Editing a minibinder against a PglD N-terminal domain-containing protein

The starting design is a 90-residue minibinder that lays one of its strands along its target, a PglD N-terminal domain-containing protein from Bacteroidota.

Target sequence, possibly a single domain of the protein: MEGKKKYLLLGSGGHARVLADLAGKLNATIEHVFADDRAYEVAFEPDLPLIIAIGNNIIRKRIVESIKHEMPVLIHPSAQIAADVELGEGTVILANAVIQAGARIGKHCLINANVVIDHEVQVGDFVNIYPNVYIGGAASISNETTIEPGTIIPRMTTI

Starting design: DDDDLDDDDFPEYLRLMAEAGRRIVVRPNRPITIDQIKAAGRRLLGDDDAELVAAFVRQNPDGTLSVYAFFETADGRLILIIFLLPRRRR

Folding the sequences together gives this model.
Amino acid sequence: MEGKKKYLLLGSGGHARVLADLAGKLNATIEHVFADDRAYEVAFEPDLPLIIAIGNNIIRKRIVESIKHEMPVLIHPSAQIAADVELGEGTVILANAVIQAGARIGKHCLINANVVIDHEVQVGDFVNIYPNVYIGGAASISNETTIEPGTIIPRMTTI
Amino acid sequence: DDDDLDDDDFPEYLRLMAEAGRRIVVRPNRPITIDQIKAAGRRLLGDDDAELVAAFVRQNPDGTLSVYAFFETADGRLILIIFLLPRRRR
């Protein structure tokens, strides 16, 4: 195994602290932090992947459009993800999340702690799913939605 | 949750609720997507340039779902439109 994975990070709020901690749990280092999109430099360390640590999903979508760095999927080691699950670029899966067989998760989503995404759920792009949410089987969640903590989405719901 | 000071979006929801100067309630008769919410908001506000700045799905006490959609008008006002989603058919 080669040396530690190195990341750049964009963002400076509470979400940035959470994602920096996740990088540490993945035995990786944060080599540089751009405090916000105005500080972003496309030519800085262009071969390093960039973590987008912007919590508001609509703002995150806008910022991502100008990013030229690779944007990785990050998965907390405690997450349990079925083998056939698809995850789009830039999506972050936090501690103790469970994602069941057949689910598809789009780009730049936040799947927060203790979220359960049941079988064959479809999640769009730039979706925030906050802690302790349950999403029932075959539900569909549209792009740019934020689901508040503890919400139960019944099976086959489209929103 | 391993950050008891995180949650930029939690404070944002509460801030947006406090700052919104007007509230509109809509009862669509079918499921509605975020793109449809954007279009409906612009139509309801009479403002083709109104921008959706946040959309939160919340569960009502009766188990149904609502979308709290915050729009910024072209002249800078923050307006909340609440979409009360119909109960899912069995």

Binder residues A55 and V57, in the second strand, form backbone hydrogen bonds with the target's T146 to E148 stretch. From the binder's first helix, D9 hydrogen-bonds to target N128 and Y130, and E12 to target N56. From its second helix, K38 forms a salt bridge with target E144. Nothing here is measured: structures and binding outcomes alike are computed. Each step edits the baseline, the best binder so far.

1. Is the variant with F10->L and I34->P an improvement over the baseline? No, it is a predicted step backward. Binder F10 only grazes target Y130 and E148, as I34 does target S142, N143 and T145, yet the variant cannot be placed reliably. Proline may disturb the second helix, though either edit could be responsible.

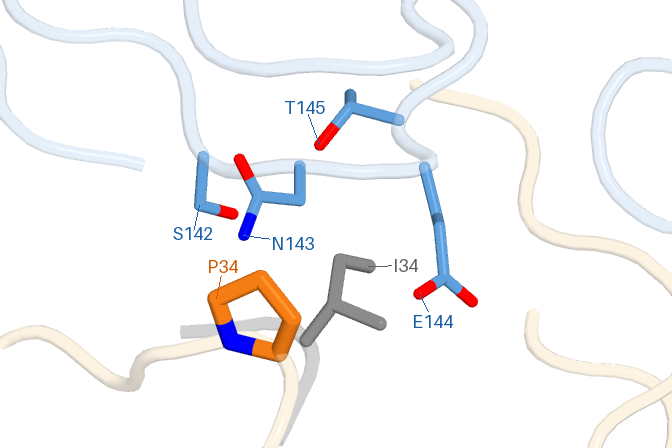
I34->P overlaid on the earlier pose, with the old side chain gray, the new one orange, and target S142, N143, E144 and T145 blue. Only one of the repeated predictions is pictured each time, with dashes for its possible hydrogen bonds; a bond that most other predictions lack is treated as absent in the text.

2. Are F56->Y and L65->V together beneficial, detrimental or neutral? Detrimental, by prediction. Binder F56 rests against target T146 and E148, and L65, in the third strand, against target I153. The variant has no dependable pose, so a poorly accommodated hydroxyl or valine's shorter reach can only be guesses at the cause.

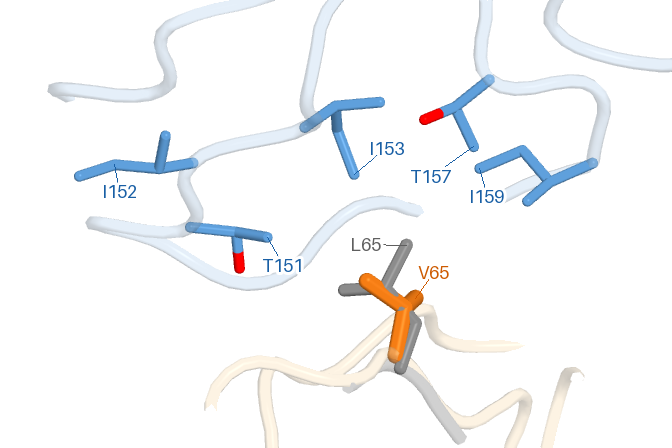
L65->V beside target T151, I152, I153, T157 and I159.

3. Is K38->Y with R58->Y better, worse or a tie? Worse, as modelled. Binder K38 pairs with target E144, despite the like charge of target K61 nearby, and binder R58 lies against target E148. Both edits remove a positive charge next to an acidic residue, which may be why no clear binding arrangement emerges.

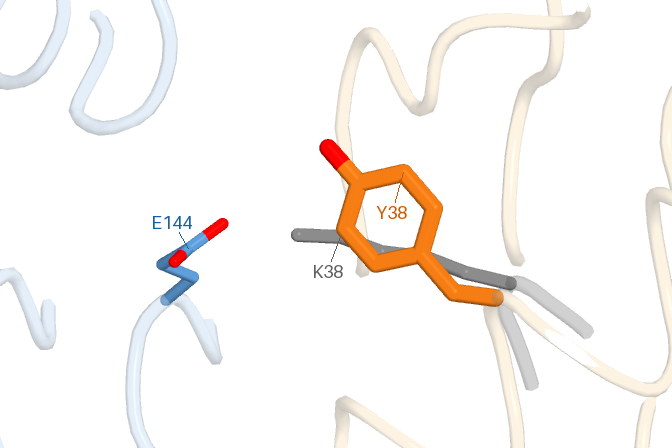
K38->Y beside target E144.

4. Does E12->R favour binding or disfavour it? It is predicted to disfavour it on this baseline. Binder E12 hydrogen-bonds to target N56. With the longer, oppositely charged arginine, the binder's placement is too uncertain for contacts to explain the loss.

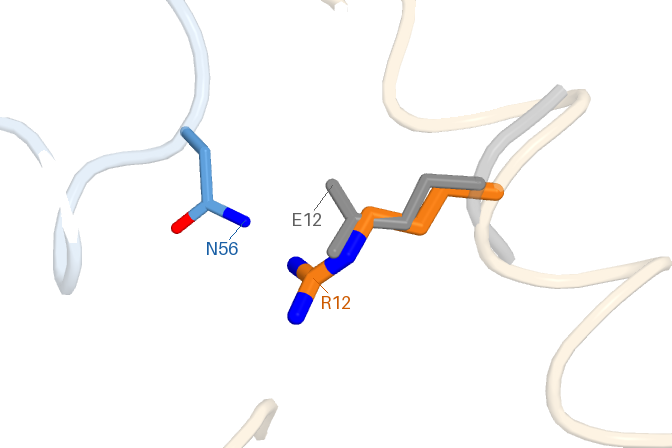
E12->R beside target N56.

5. If only variants that improve binding are worth keeping, does A55->K qualify? It qualifies; predicted binding goes up, and the edit joins the baseline. Binder K55 keeps alanine's backbone bond to target T146, adds hydrogen bonds to target S142 and T145, and leans on T145. Its long, amine-tipped side chain seems to reach hydroxyls that alanine cannot. Elsewhere, binder D9 gains contact with target Y130 and T146, while binder K38 loses its salt bridge.

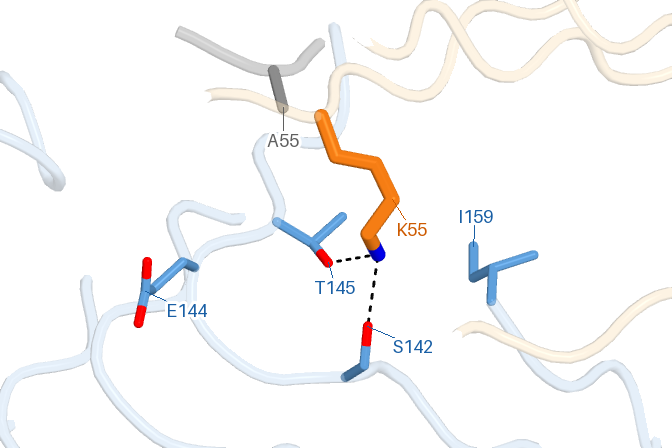
A55->K among target S142, E144, T145 and I159.

6. Does D6->E improve on the baseline? No, predicted binding is on par, so D6 stays. Neither acid holds a lasting target contact from this binder loop position. A salt bridge appears between binder D4 and target R17, without evident benefit.

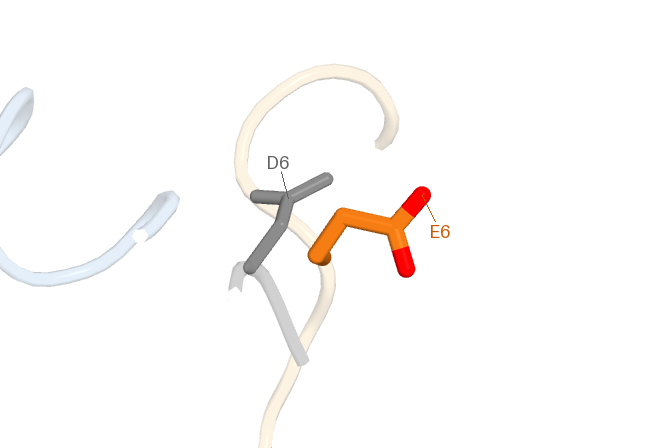
D6->E with the old binder overlaid on the new pose and no target residue near enough to draw.

7. Which label fits D6->T with L65->Y: beneficial, detrimental or neutral? Detrimental, by a large predicted margin. Binder D6 has no stable partner, whereas L65 sits against target I153, and the variant finds no convincing pose. Taken with step 2, this suggests that leucine's size suits the spot, though neither step changes L65 alone.

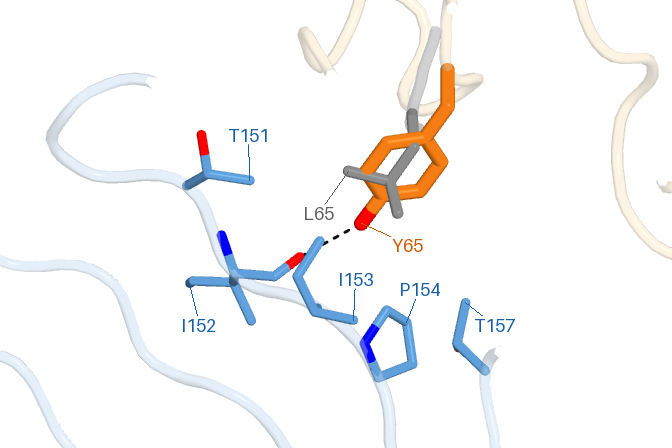
L65->Y beside target T151, I152, I153, P154 and T157.

8. Does D9->H come out better, worse or tied? Tied in the prediction, and it is not kept. Binder D9 hydrogen-bonds to target N128 and T146 and, through its backbone, to Y130, while histidine merely brushes Y130. Binder P31 meanwhile gains contact with target T158. The aspartate's bonds seem to bring little net benefit, perhaps because taking a charge out of water is costly.

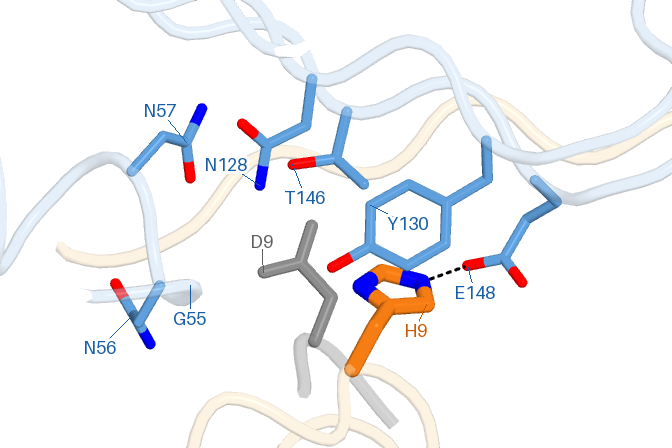
D9->H with target N56, N128, Y130, T146 and E148.

9. Is binding favoured or disfavoured by D9->F? Favoured, as computed, and F9 is carried forward. The binder trades aspartate's hydrogen bonds for a ring nestled against target Y130, T146, E148 and P149. The aromatic ring, proline ring and other carbon atoms of this patch probably reward a nonpolar partner, which the smaller, more polar histidine does not supply.

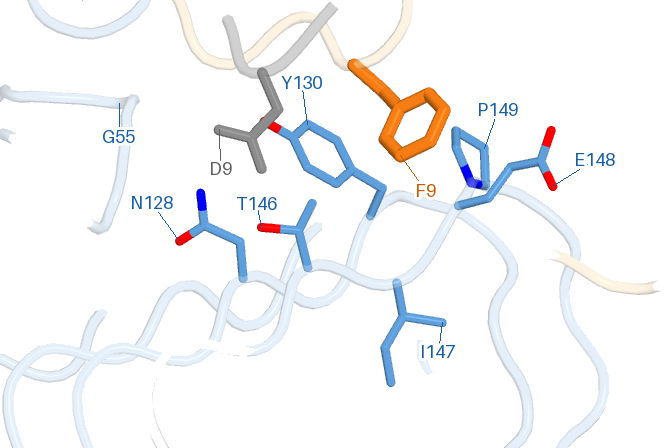
D9->F with target Y130, T146, I147, E148 and P149.

10. On a budget that covers only improvements, does E12->R with I34->Q qualify? It does; modelled binding rises, and both edits are kept. Binder E12 by now only skims target N56, whereas R12 lies against it and hydrogen-bonds to target N56, N57 and T146. Binder Q34 has a looser hold on target S142 than isoleucine, and binder K55 gains a bond to the backbone of target N143. Arginine's loss in step 4 suggests that its value depends on its surroundings, but its share here is not isolated.

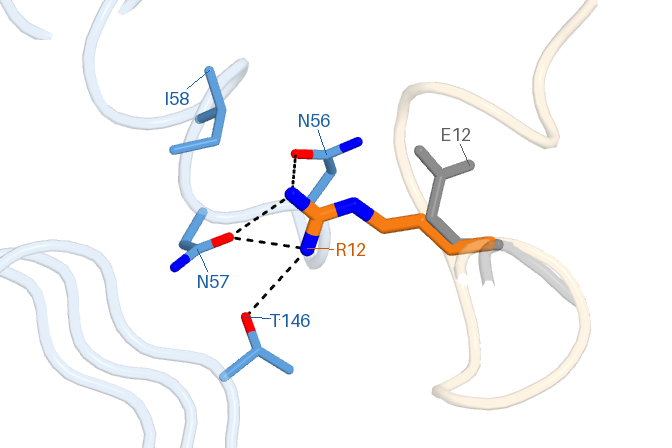
E12->R with target N56, N57, I58 and T146.

11. Is the variant with P31->D and Q34->T an improvement? Yes, a predicted improvement, and it becomes the baseline. In a binder loop, D31 keeps proline's contact with target T158 and adds a hydrogen bond to its backbone. Binder T34 replaces glutamine's glancing contacts with hydrogen bonds to target S142 and the N143 backbone. Binder K38 regains its salt bridge to target E144, while K55 loses its bond to target N143. Short polar side chains appear to fit here, though either edit could drive the gain.

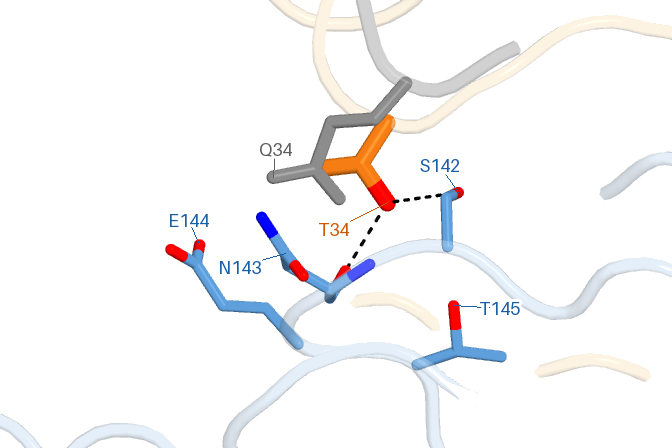
Q34->T beside target S142, N143, E144 and T145.

12. Is T34->N beneficial, detrimental or neutral? Detrimental to predicted binding. Binder N34 still bonds to the backbone of target N143 but only rests on S142, without threonine's hydrogen bonds. The binder also loses the K38 salt bridge and F10's contact with target P149, and new bonds from R12 to target T146 and from I32 to target T158 do not compensate. Threonine's hydroxyl likely has the better geometry for target S142.

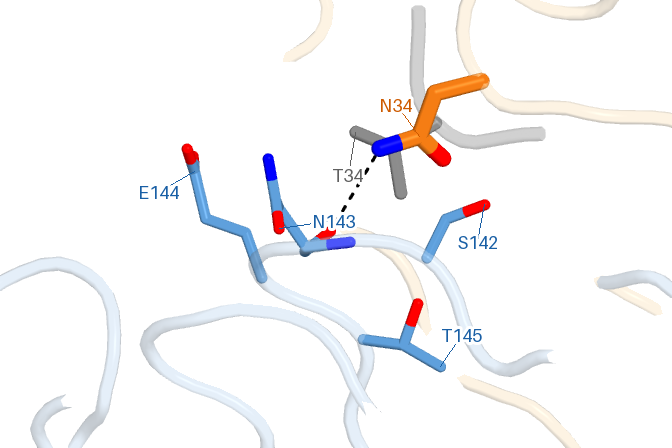
T34->N beside target S142, N143, E144 and T145.

13. Should I32->Q be tagged better, worse or a tie? A predicted tie, so I32 stays. Either side chain in this binder loop makes only faint contact with target T158 and I159, which may explain the indifference. Binder D4 gains hydrogen bonds to target G55 and N56 without shifting the outcome.

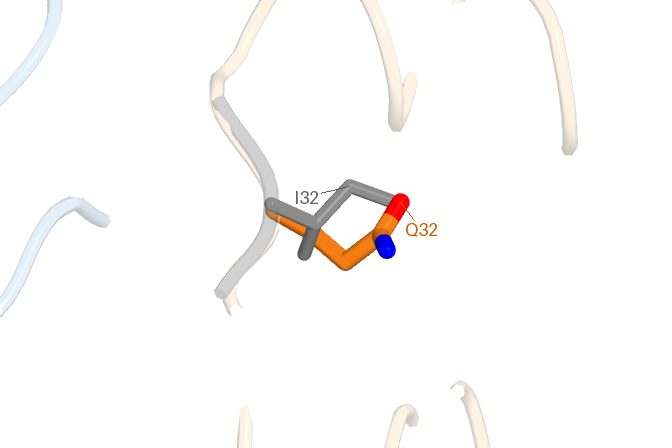
I32->Q, with no target residue close enough to show.

14. Do V53->L and R90->Y favour binding or disfavour it? Neither, it seems from the prediction, and the baseline stands. In the binder's second strand, leucine skims target I58 just as valine does. At the binder's tip, Y90 settles against target I152 and P154, where arginine has no regular partner, and binder Q59 adds a backbone bond to target E148. Pinning down a flexible end may cost as much as it earns.

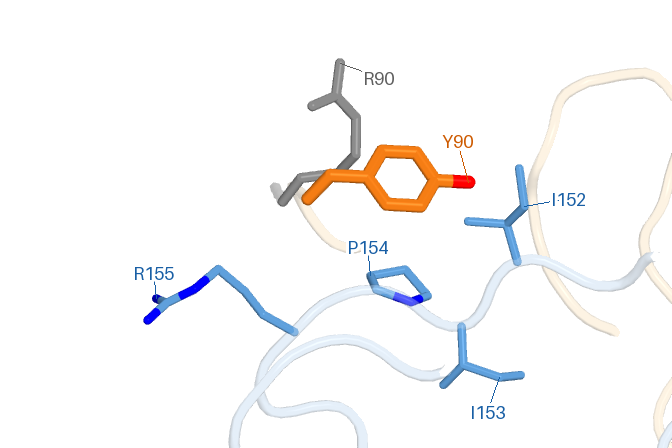
R90->Y beside target I152, I153, P154 and R155.

15. With room only for variants that improve binding, does V57->H with R88->Q qualify? It doesn't; predicted binding falls sharply. Binder H57 retains valine's backbone bonds and contacts with target I147 and I159, and also meets T145. Binder Q88 still touches target P154 but loses arginine's contact with T157 and its bond to the M156 backbone. A polar ring against isoleucines, the loosened tail, or both may be to blame.

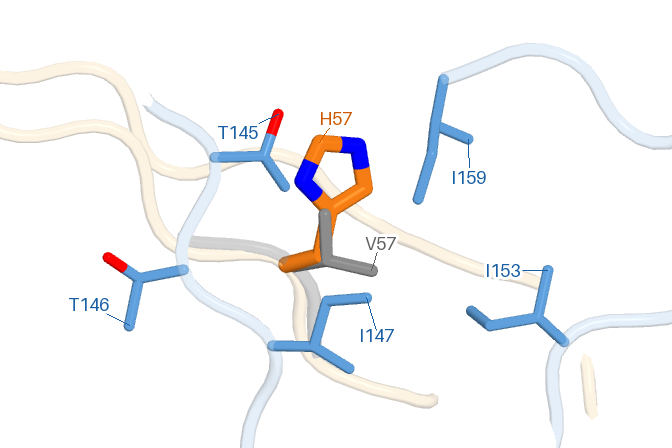
V57->H among target T145, T146, I147, I153 and I159.

16. Is D7->E an improvement over the baseline? No, it is computed to be on par and is not kept. Binder loop residue D7 hydrogen-bonds to target H15 and Y130 and lies against G55, while glutamate only grazes Y130. Binder D6 picks up contacts with target G13 and G14, so the acidic loop may compensate by rearranging.

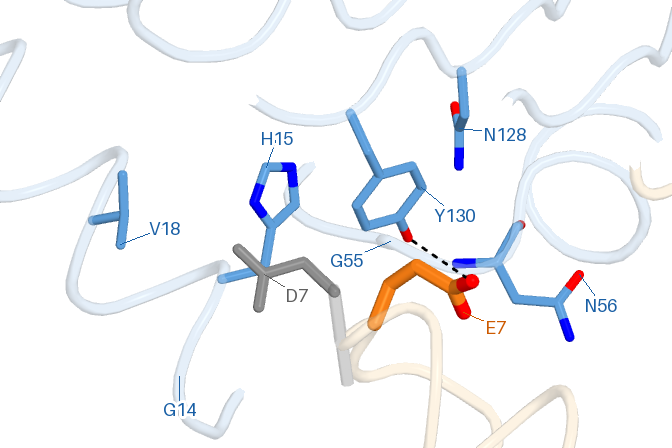
D7->E with target G14, H15, G55 and Y130.

The best design comes from step 11 and is predicted to bind far better than the start. It carries D9->F, E12->R, P31->D, I34->T and A55->K.

Final design: DDDDLDDDFFPRYLRLMAEAGRRIVVRPNRDITTDQIKAAGRRLLGDDDAELVAKFVRQNPDGTLSVYAFFETADGRLILIIFLLPRRRR

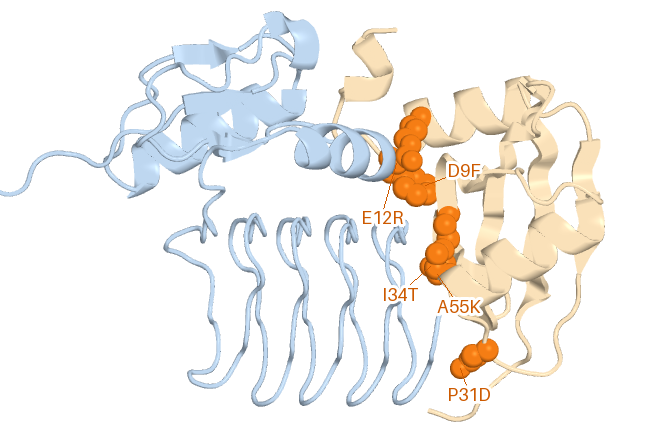
The final complex, with the target pale blue, the binder pale orange, and side chains that differ from the start as orange spheres.

What does this target want from a binder? The predictions favour a strand paired with the backbone of target T146 and E148, with binder K55 reaching the hydroxyls of target S142 and T145, and nonpolar V57 against target I147 and I159. They also favour phenylalanine at binder position 9, over target Y130 and P149, and threonine at position 34, bonding to target S142 and N143. Binder R12 near target N56 and N57, and D31 at target T158, add hydrogen bonds, though each succeeds only as part of a pair of edits.

The predictions argue against asparagine at binder position 34. Less certainly, because the edits come in pairs, they discourage proline there, resizing L65, making V57 polar, or giving up the basic side chains of K38, R58 and R88. Swapping aspartate for glutamate at binder position 6 or 7, or adding contact at the tail's tip, brings no predicted gain.